Designing a nanobody against a Bacillales ABM domain-containing protein

A surface that mixes oily and charged groups poses a chemical problem. A binder gains by covering the nonpolar side chains, but it pays for each polar group that it takes out of water without supplying a new partner. The site considered here, on an ABM domain-containing protein from Bacillales, is such a surface: its helices and strands place isoleucine, valine, leucine and phenylalanine alongside glutamate, histidine and lysine.

Target sequence: MIIIHAFLKVEPIHRNEFLEQAKKVTMPSQEEEGNISYQFFEDPEQPNEFVFIEKWKDQAAITYHEQTSHFKTFVSNVPGLLREPLHVELFEAAARQ

Starting nanobody (VHH) sequence: EVQLVESGGGVVQPGGSLRLSCAASGFTGGVIKMYWYRQAAGIERELIASISFYGLPEYADSVKGRFTISRDNSENTMYLQMNSLRAEDTGLYYCVKEYVFFDDSGEERDELHWGQGTLVTVSS

Every structure and binding effect described here is a computational prediction, not a measurement. Residues are numbered sequentially along each chain, not by an antibody scheme. Each round makes substitutions in the current lead, the best binder so far, and is judged against it.

Round 1. L112D is predicted to be a roughly neutral change. Neither leucine nor aspartate makes a persistent contact with the target from this CDR3 position, which probably explains why exchanging a hydrocarbon for a charge matters so little. The starting design remains the current lead.

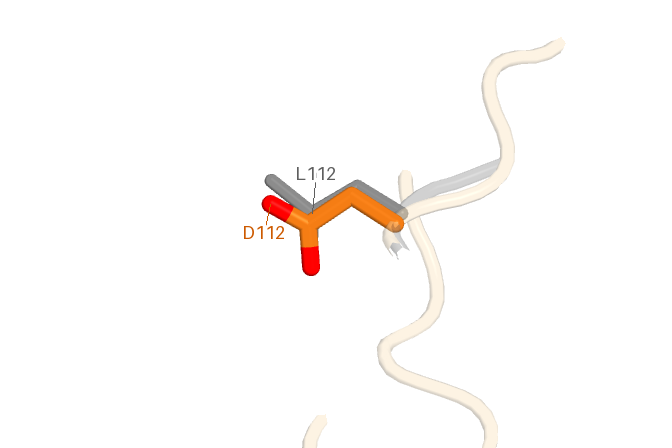
The binder's L112D substitution, with the old side chain gray and the new one orange; target residues, blue in the close-ups, are too distant to appear here. These views use one predicted model apiece and draw its polar contacts as dashes; the text counts only contacts that most of the models share.

Round 2. For F53G, the model expects binding to fall. F53, in CDR2, rests its ring against the target's F71, V75 and L86. Glycine keeps the backbone hydrogen bond to target E66 but has no side chain to cover this nonpolar patch, and that loss is the likely cost. F53 stays.

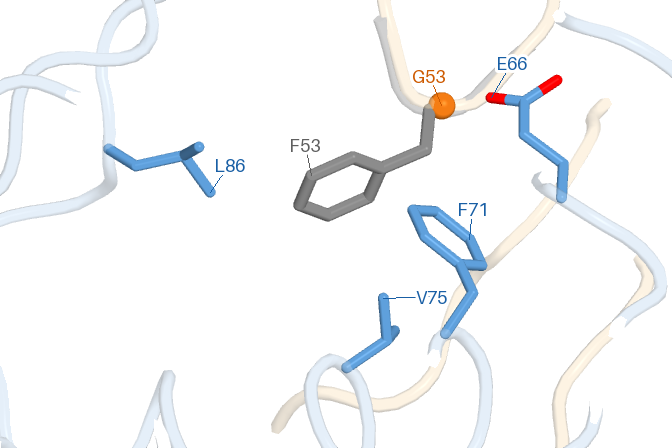
F53G in the binder, beside target residues E66, F71, V75 and L86.

Round 3. Think of Y54G as a predicted downgrade to binding. The binder's Y54, also in CDR2, lies between the target's strand residues I4, E54 and V88 and its helix residues I62, H65, E66 and F71, forming hydrogen bonds with E54 and H65. Glycine retains only a backbone hydrogen bond to E66. The hydrogen bonds from binder S52 to target E66 and from the backbone of binder P57 to target Q59 also disappear, suggesting that the ring both fills a pocket and helps seat the loop. Y54 is kept.

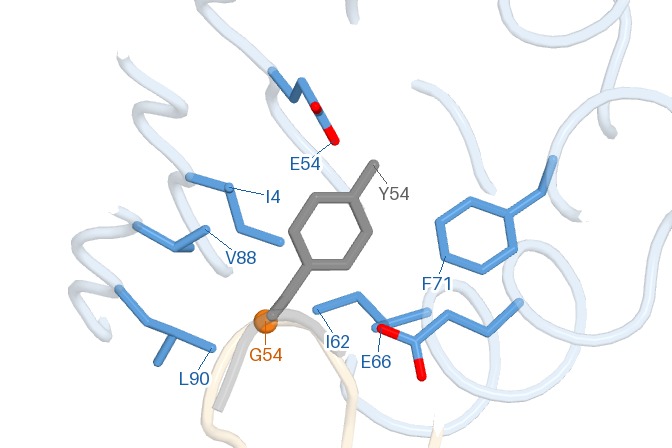
Y54G in the binder, among target residues I4, E54, I62, E66, F71, V88 and L90.

Round 4. Relative to the current lead, D110W weakens the modelled association with the target. D110, in CDR3, forms a salt bridge with the target's K72. Tryptophan is uncharged and, for all its size, finds no lasting contact, so the ion pair appears to be given up for nothing. The lead is unchanged.

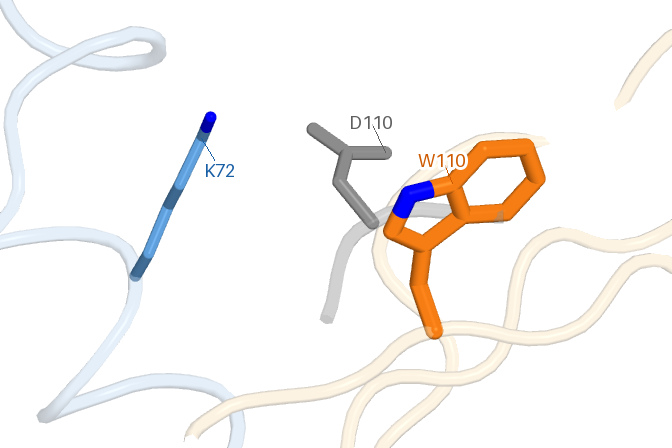
D110W in the binder, with the target's K72.

Round 5. Per the model, G29Y probably leaves affinity about the same. This CDR1 glycine only grazes the target's P79, whereas tyrosine lies against P79 and G80. Meanwhile, binder P57 loses its backbone hydrogen bond to target Q59. The gain and loss may cancel, or both may be minor. The substitution is not carried forward.

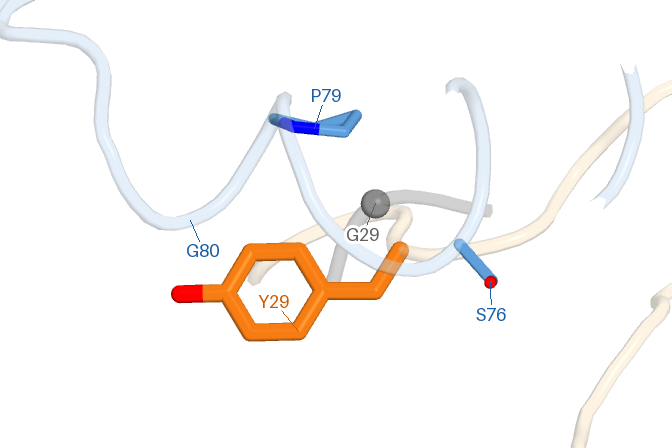
G29Y in the binder, near target residues S76, P79 and G80.

Round 6. Here is the takeaway for Y54F: predicted binding holds steady. Without the hydroxyl, the hydrogen bonds to the target's E54 and H65 go, but the ring still meets its I4, I62, E66, F71 and V88. Binder I32 and V100 also gain some packing. Set beside round 3, this suggests that the ring matters more than the hydroxyl. The lead retains tyrosine.

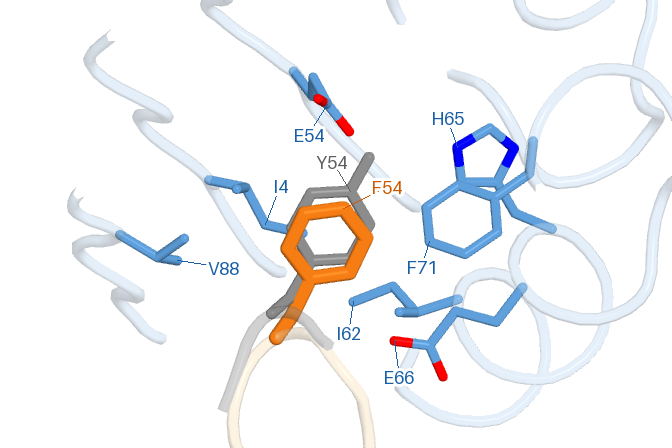
Y54F in the binder, among target residues I4, E54, I62, H65, E66, F71 and V88.

Round 7. S52G is predicted to give a better binder. This CDR2 serine hydrogen-bonds to target E66, which glycine scarcely reaches. In exchange, binder F53 now packs against E66, while binder I32 packs against target K72 and binder E98 forms a salt bridge with it. Packing is lost between binder F102 and target T73, and between binder E108 and K72. Glycine's small size or backbone freedom may let the surrounding residues settle more favorably. This variant becomes the current lead.

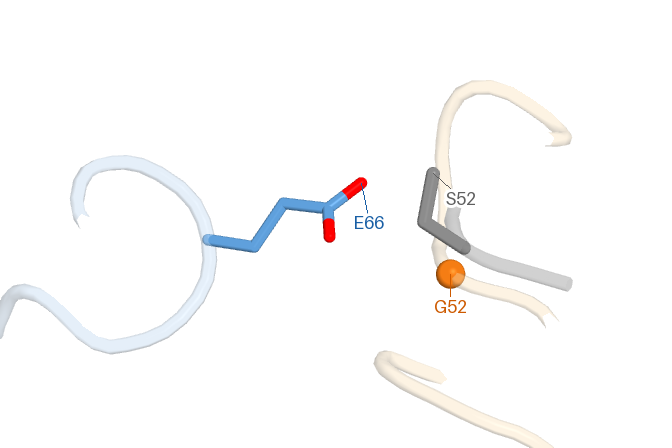
S52G in the binder, with the target's E66.

Round 8. For D110E, binding is expected to fall. Glutamate keeps both the salt bridge and the packing that aspartate makes with target K72, so the local contacts do not explain the result. Elsewhere, binder E98 loses its bridge to K72 and binder F53 its packing against target E66. Perhaps the extra methylene disturbs the arrangement around the lysine. D110 stays.

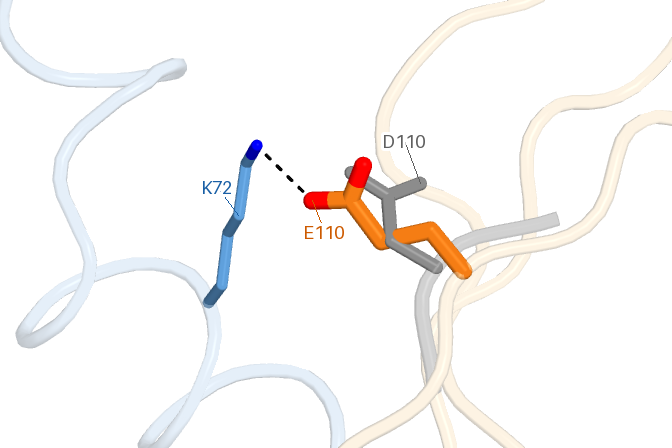
D110E in the binder, with the target's K72.

Round 9. Think of E108L as a predicted upgrade to binding. In the current lead, this CDR3 glutamate packs against target T73 and hydrogen-bonds to T73 and S76. Leucine gives up those contacts and lies against target K72. Binder F102 regains its contact with T73, although binder F53 stops packing against target E66. Lysine carries its charge on a hydrocarbon stem, and covering that stem may be worth more than hydrogen bonds for which water competes. E108L joins S52G in the lead.

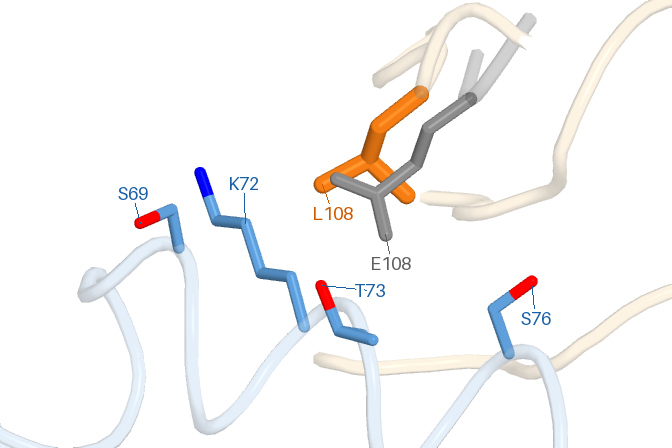
E108L in the binder, beside target residues S69, K72, T73 and S76.

Round 10. Relative to the current lead, I32Y with G52Y greatly weakens the modelled association. I32, in CDR1, touches the target's F71, K72 and V75; its replacement leaves V75 and hydrogen-bonds to the backbone of target E66. The new Y52 reaches the target's T63, E66 and Q67. However, binder Y54 loses its contacts with target I62 and H65. Two added rings may crowd the interface and shift Y54 in its pocket, though their effects cannot be separated. Neither is kept.

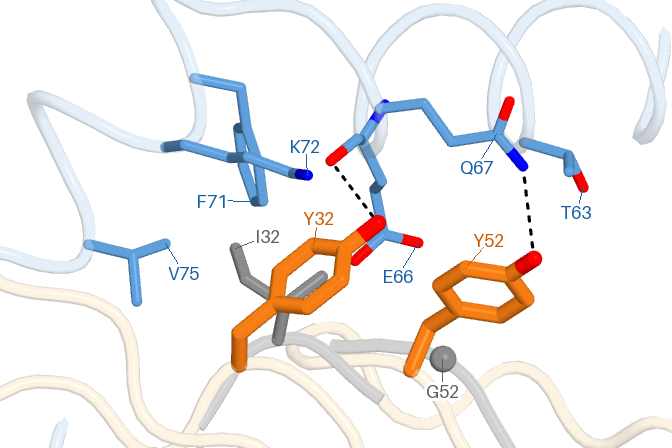
I32Y and G52Y in the binder, with target residues T63, E66, Q67, F71, K72 and V75.

Round 11. Per the model, F53Y with L108A probably lowers affinity by a wide margin. Y53 has the same target partners as phenylalanine, while A108 only brushes the K72 that leucine covered. Binder I32 and V100 both lose contact with target V75. A hydroxyl beside a nonpolar patch, the shortened side chain at 108, or both could be responsible. The lead stands.

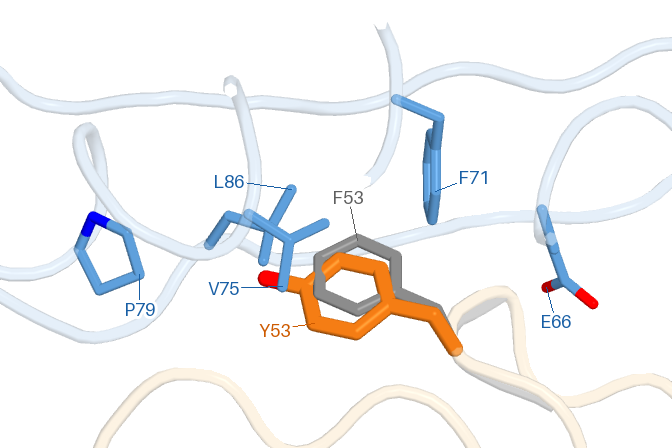
F53Y in the binder, beside target residues E66, F71, V75, P79 and L86.

Round 12. The takeaway for V100L with F102P is that predicted binding deteriorates sharply. In CDR3, V100 lies against the target's K72, V75 and S76, and F102 against its T73, S76 and N77. Leucine keeps only K72, proline makes no stable contact, and binder I32 parts from target F71. CDR3 thus covers less of this helix, and proline may also distort the loop, but the blame cannot be assigned to either substitution alone. Both are dropped.

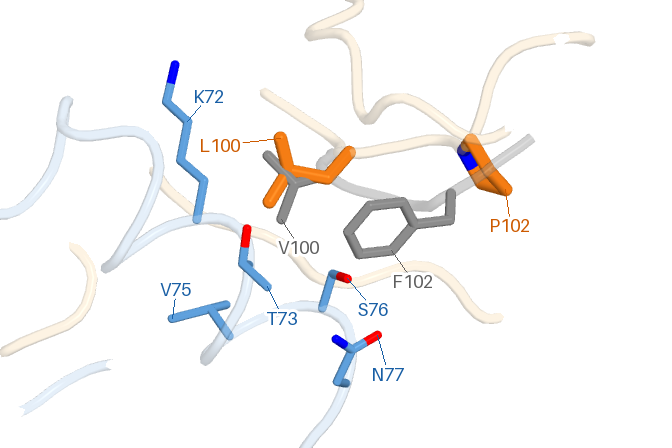
V100L and F102P in the binder, with target residues K72, T73, V75, S76 and N77.

Round 13. V100Q is predicted to give a far worse binder. Like leucine in the previous round, glutamine keeps target K72 but loses V75 and S76. Both replacements are longer than valine and lack its branch at the beta carbon, so compact shape may be what suits this position. Glutamine's polar amide could add a further cost. V100 stays.

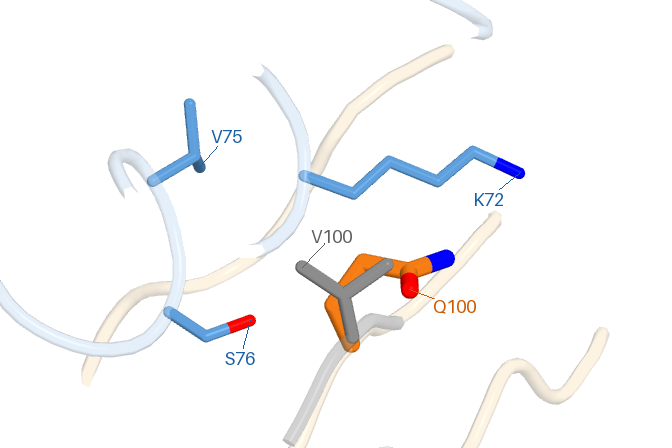
V100Q in the binder, beside target residues K72, V75 and S76.

Round 14. For Y54D with D110N, the model expects binding to fall steeply. The variant cannot be placed reliably on the target, so its new contacts are unknown. Chemically, Y54D replaces the ring in a largely nonpolar pocket with a short acid that the target's E54 and E66 could repel, and D110N removes a charge that pairs with target K72. Either could hurt, and neither is carried forward.

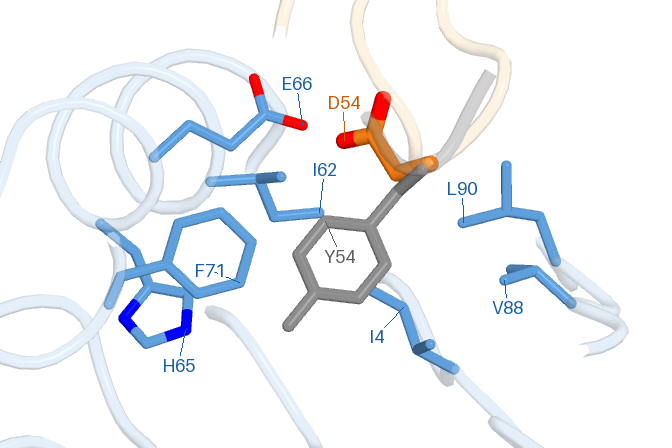
Y54D, with the variant overlaid on the earlier design's pose, among target residues I4, I62, H65, E66, F71, V88 and L90.

Round 15. Think of F101T as a downgrade to computed binding. F101, in CDR3, makes only glancing contact with target S76, and threonine has no consistent contact, so direct interactions explain little. The neighboring binder residue V100 does lose target V75, which hints that F101 helps shape the loop. F101 is retained.

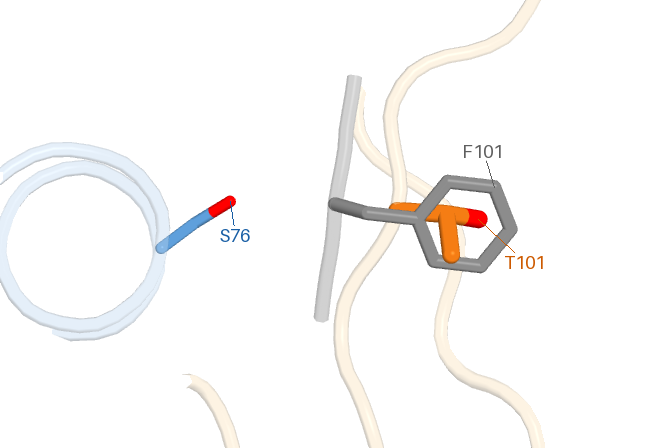
F101T in the binder, with the target's S76.

Round 16. Relative to the current lead, G30T with M34S strengthens the predicted association. Both positions are in CDR1. G30 hardly reaches target V75, whereas threonine packs against it and hydrogen-bonds to its backbone. Position 34 has no sustained target contact before or after. Binder F53 regains packing against target E66, while binder I32 and V100 lose V75 and binder E98 loses its bridge to target K72. Threonine offers the more visible explanation, but M34S could act indirectly, so the credit belongs to the pair. Both enter the lead.

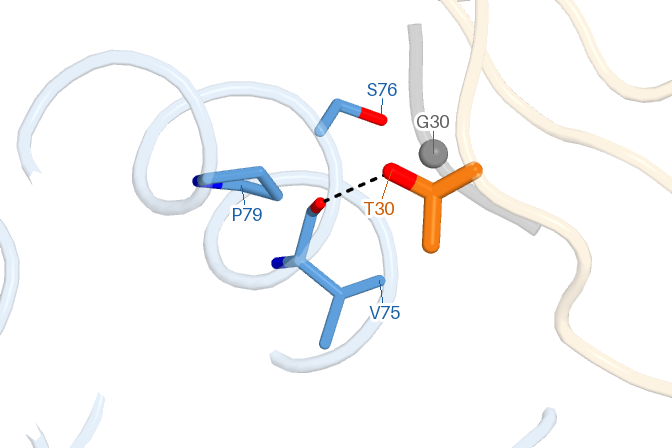
G30T in the binder, near target residues V75, S76 and P79.

Round 17. Per the model, F102L with D110Y probably lowers affinity. F102 covers the target's T73, S76 and N77, but leucine only skims the latter two. Y110 trades the salt bridge with target K72 for a marginal contact, and binder I32 loses target F71. Reduced packing and the missing charge may both contribute. The lead is unchanged.

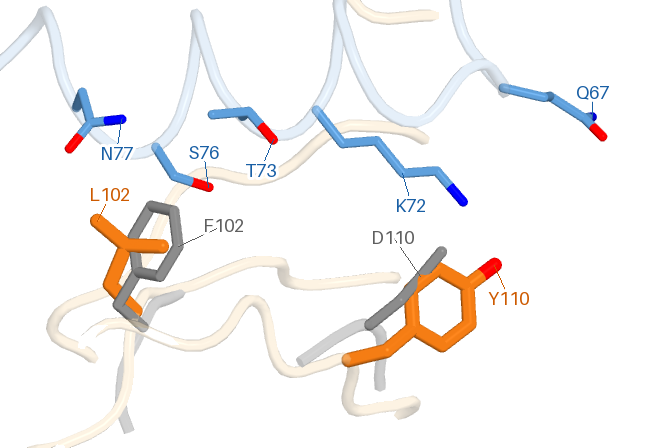
F102L and D110Y in the binder, with target residues Q67, K72, T73, S76 and N77.

The best design overall carries G30T, M34S, S52G and E108L. It is predicted to bind far better than the starting nanobody, and its interface is modelled with confidence.

Final sequence: EVQLVESGGGVVQPGGSLRLSCAASGFTGTVIKSYWYRQAAGIERELIASIGFYGLPEYADSVKGRFTISRDNSENTMYLQMNSLRAEDTGLYYCVKEYVFFDDSGELRDELHWGQGTLVTVSS

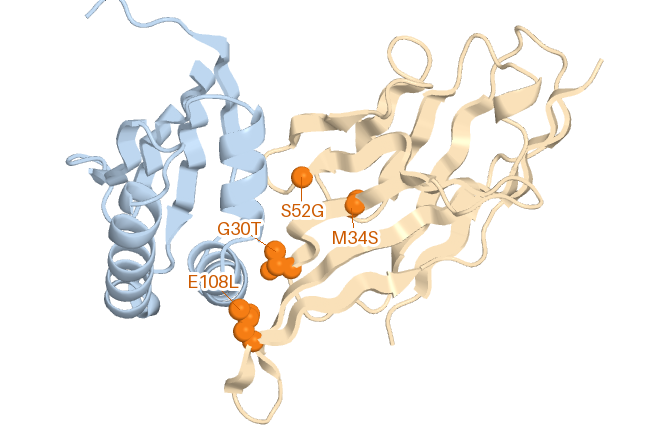
The whole final complex, with the target pale blue, the binder pale orange and the side chains that differ from the start as orange spheres.

What does this target want from a binder? In CDR2, the predictions favor two aromatic rings: F53 on the target's F71, V75 and L86, and tyrosine or phenylalanine at 54 in the pocket between strands and helices. Beside them, glycine is preferred to serine at 52. Binder L56, P57 and E58 extend the interface toward target Q59, I62, T63 and L90, but these positions are untested.

Around the target's K72, the predictions favor meeting both parts of the lysine, with binder D110 for its charge and I32, V100 and L108 for nonpolar packing. Farther along that helix, they favor the design with F102 over target T73, S76 and N77, F101 beside it, and T30 at target V75, accompanied by S34.

The changes to avoid, by these predictions, are stripping the rings from binder positions 53, 54 or 101, putting a longer polar side chain at 100, adding bulk at 32 and 52 together, and replacing D110, even with glutamate. Fit appears to matter more here than added hydrogen bonds, since S52G and E108L each give up such bonds and still improve predicted binding.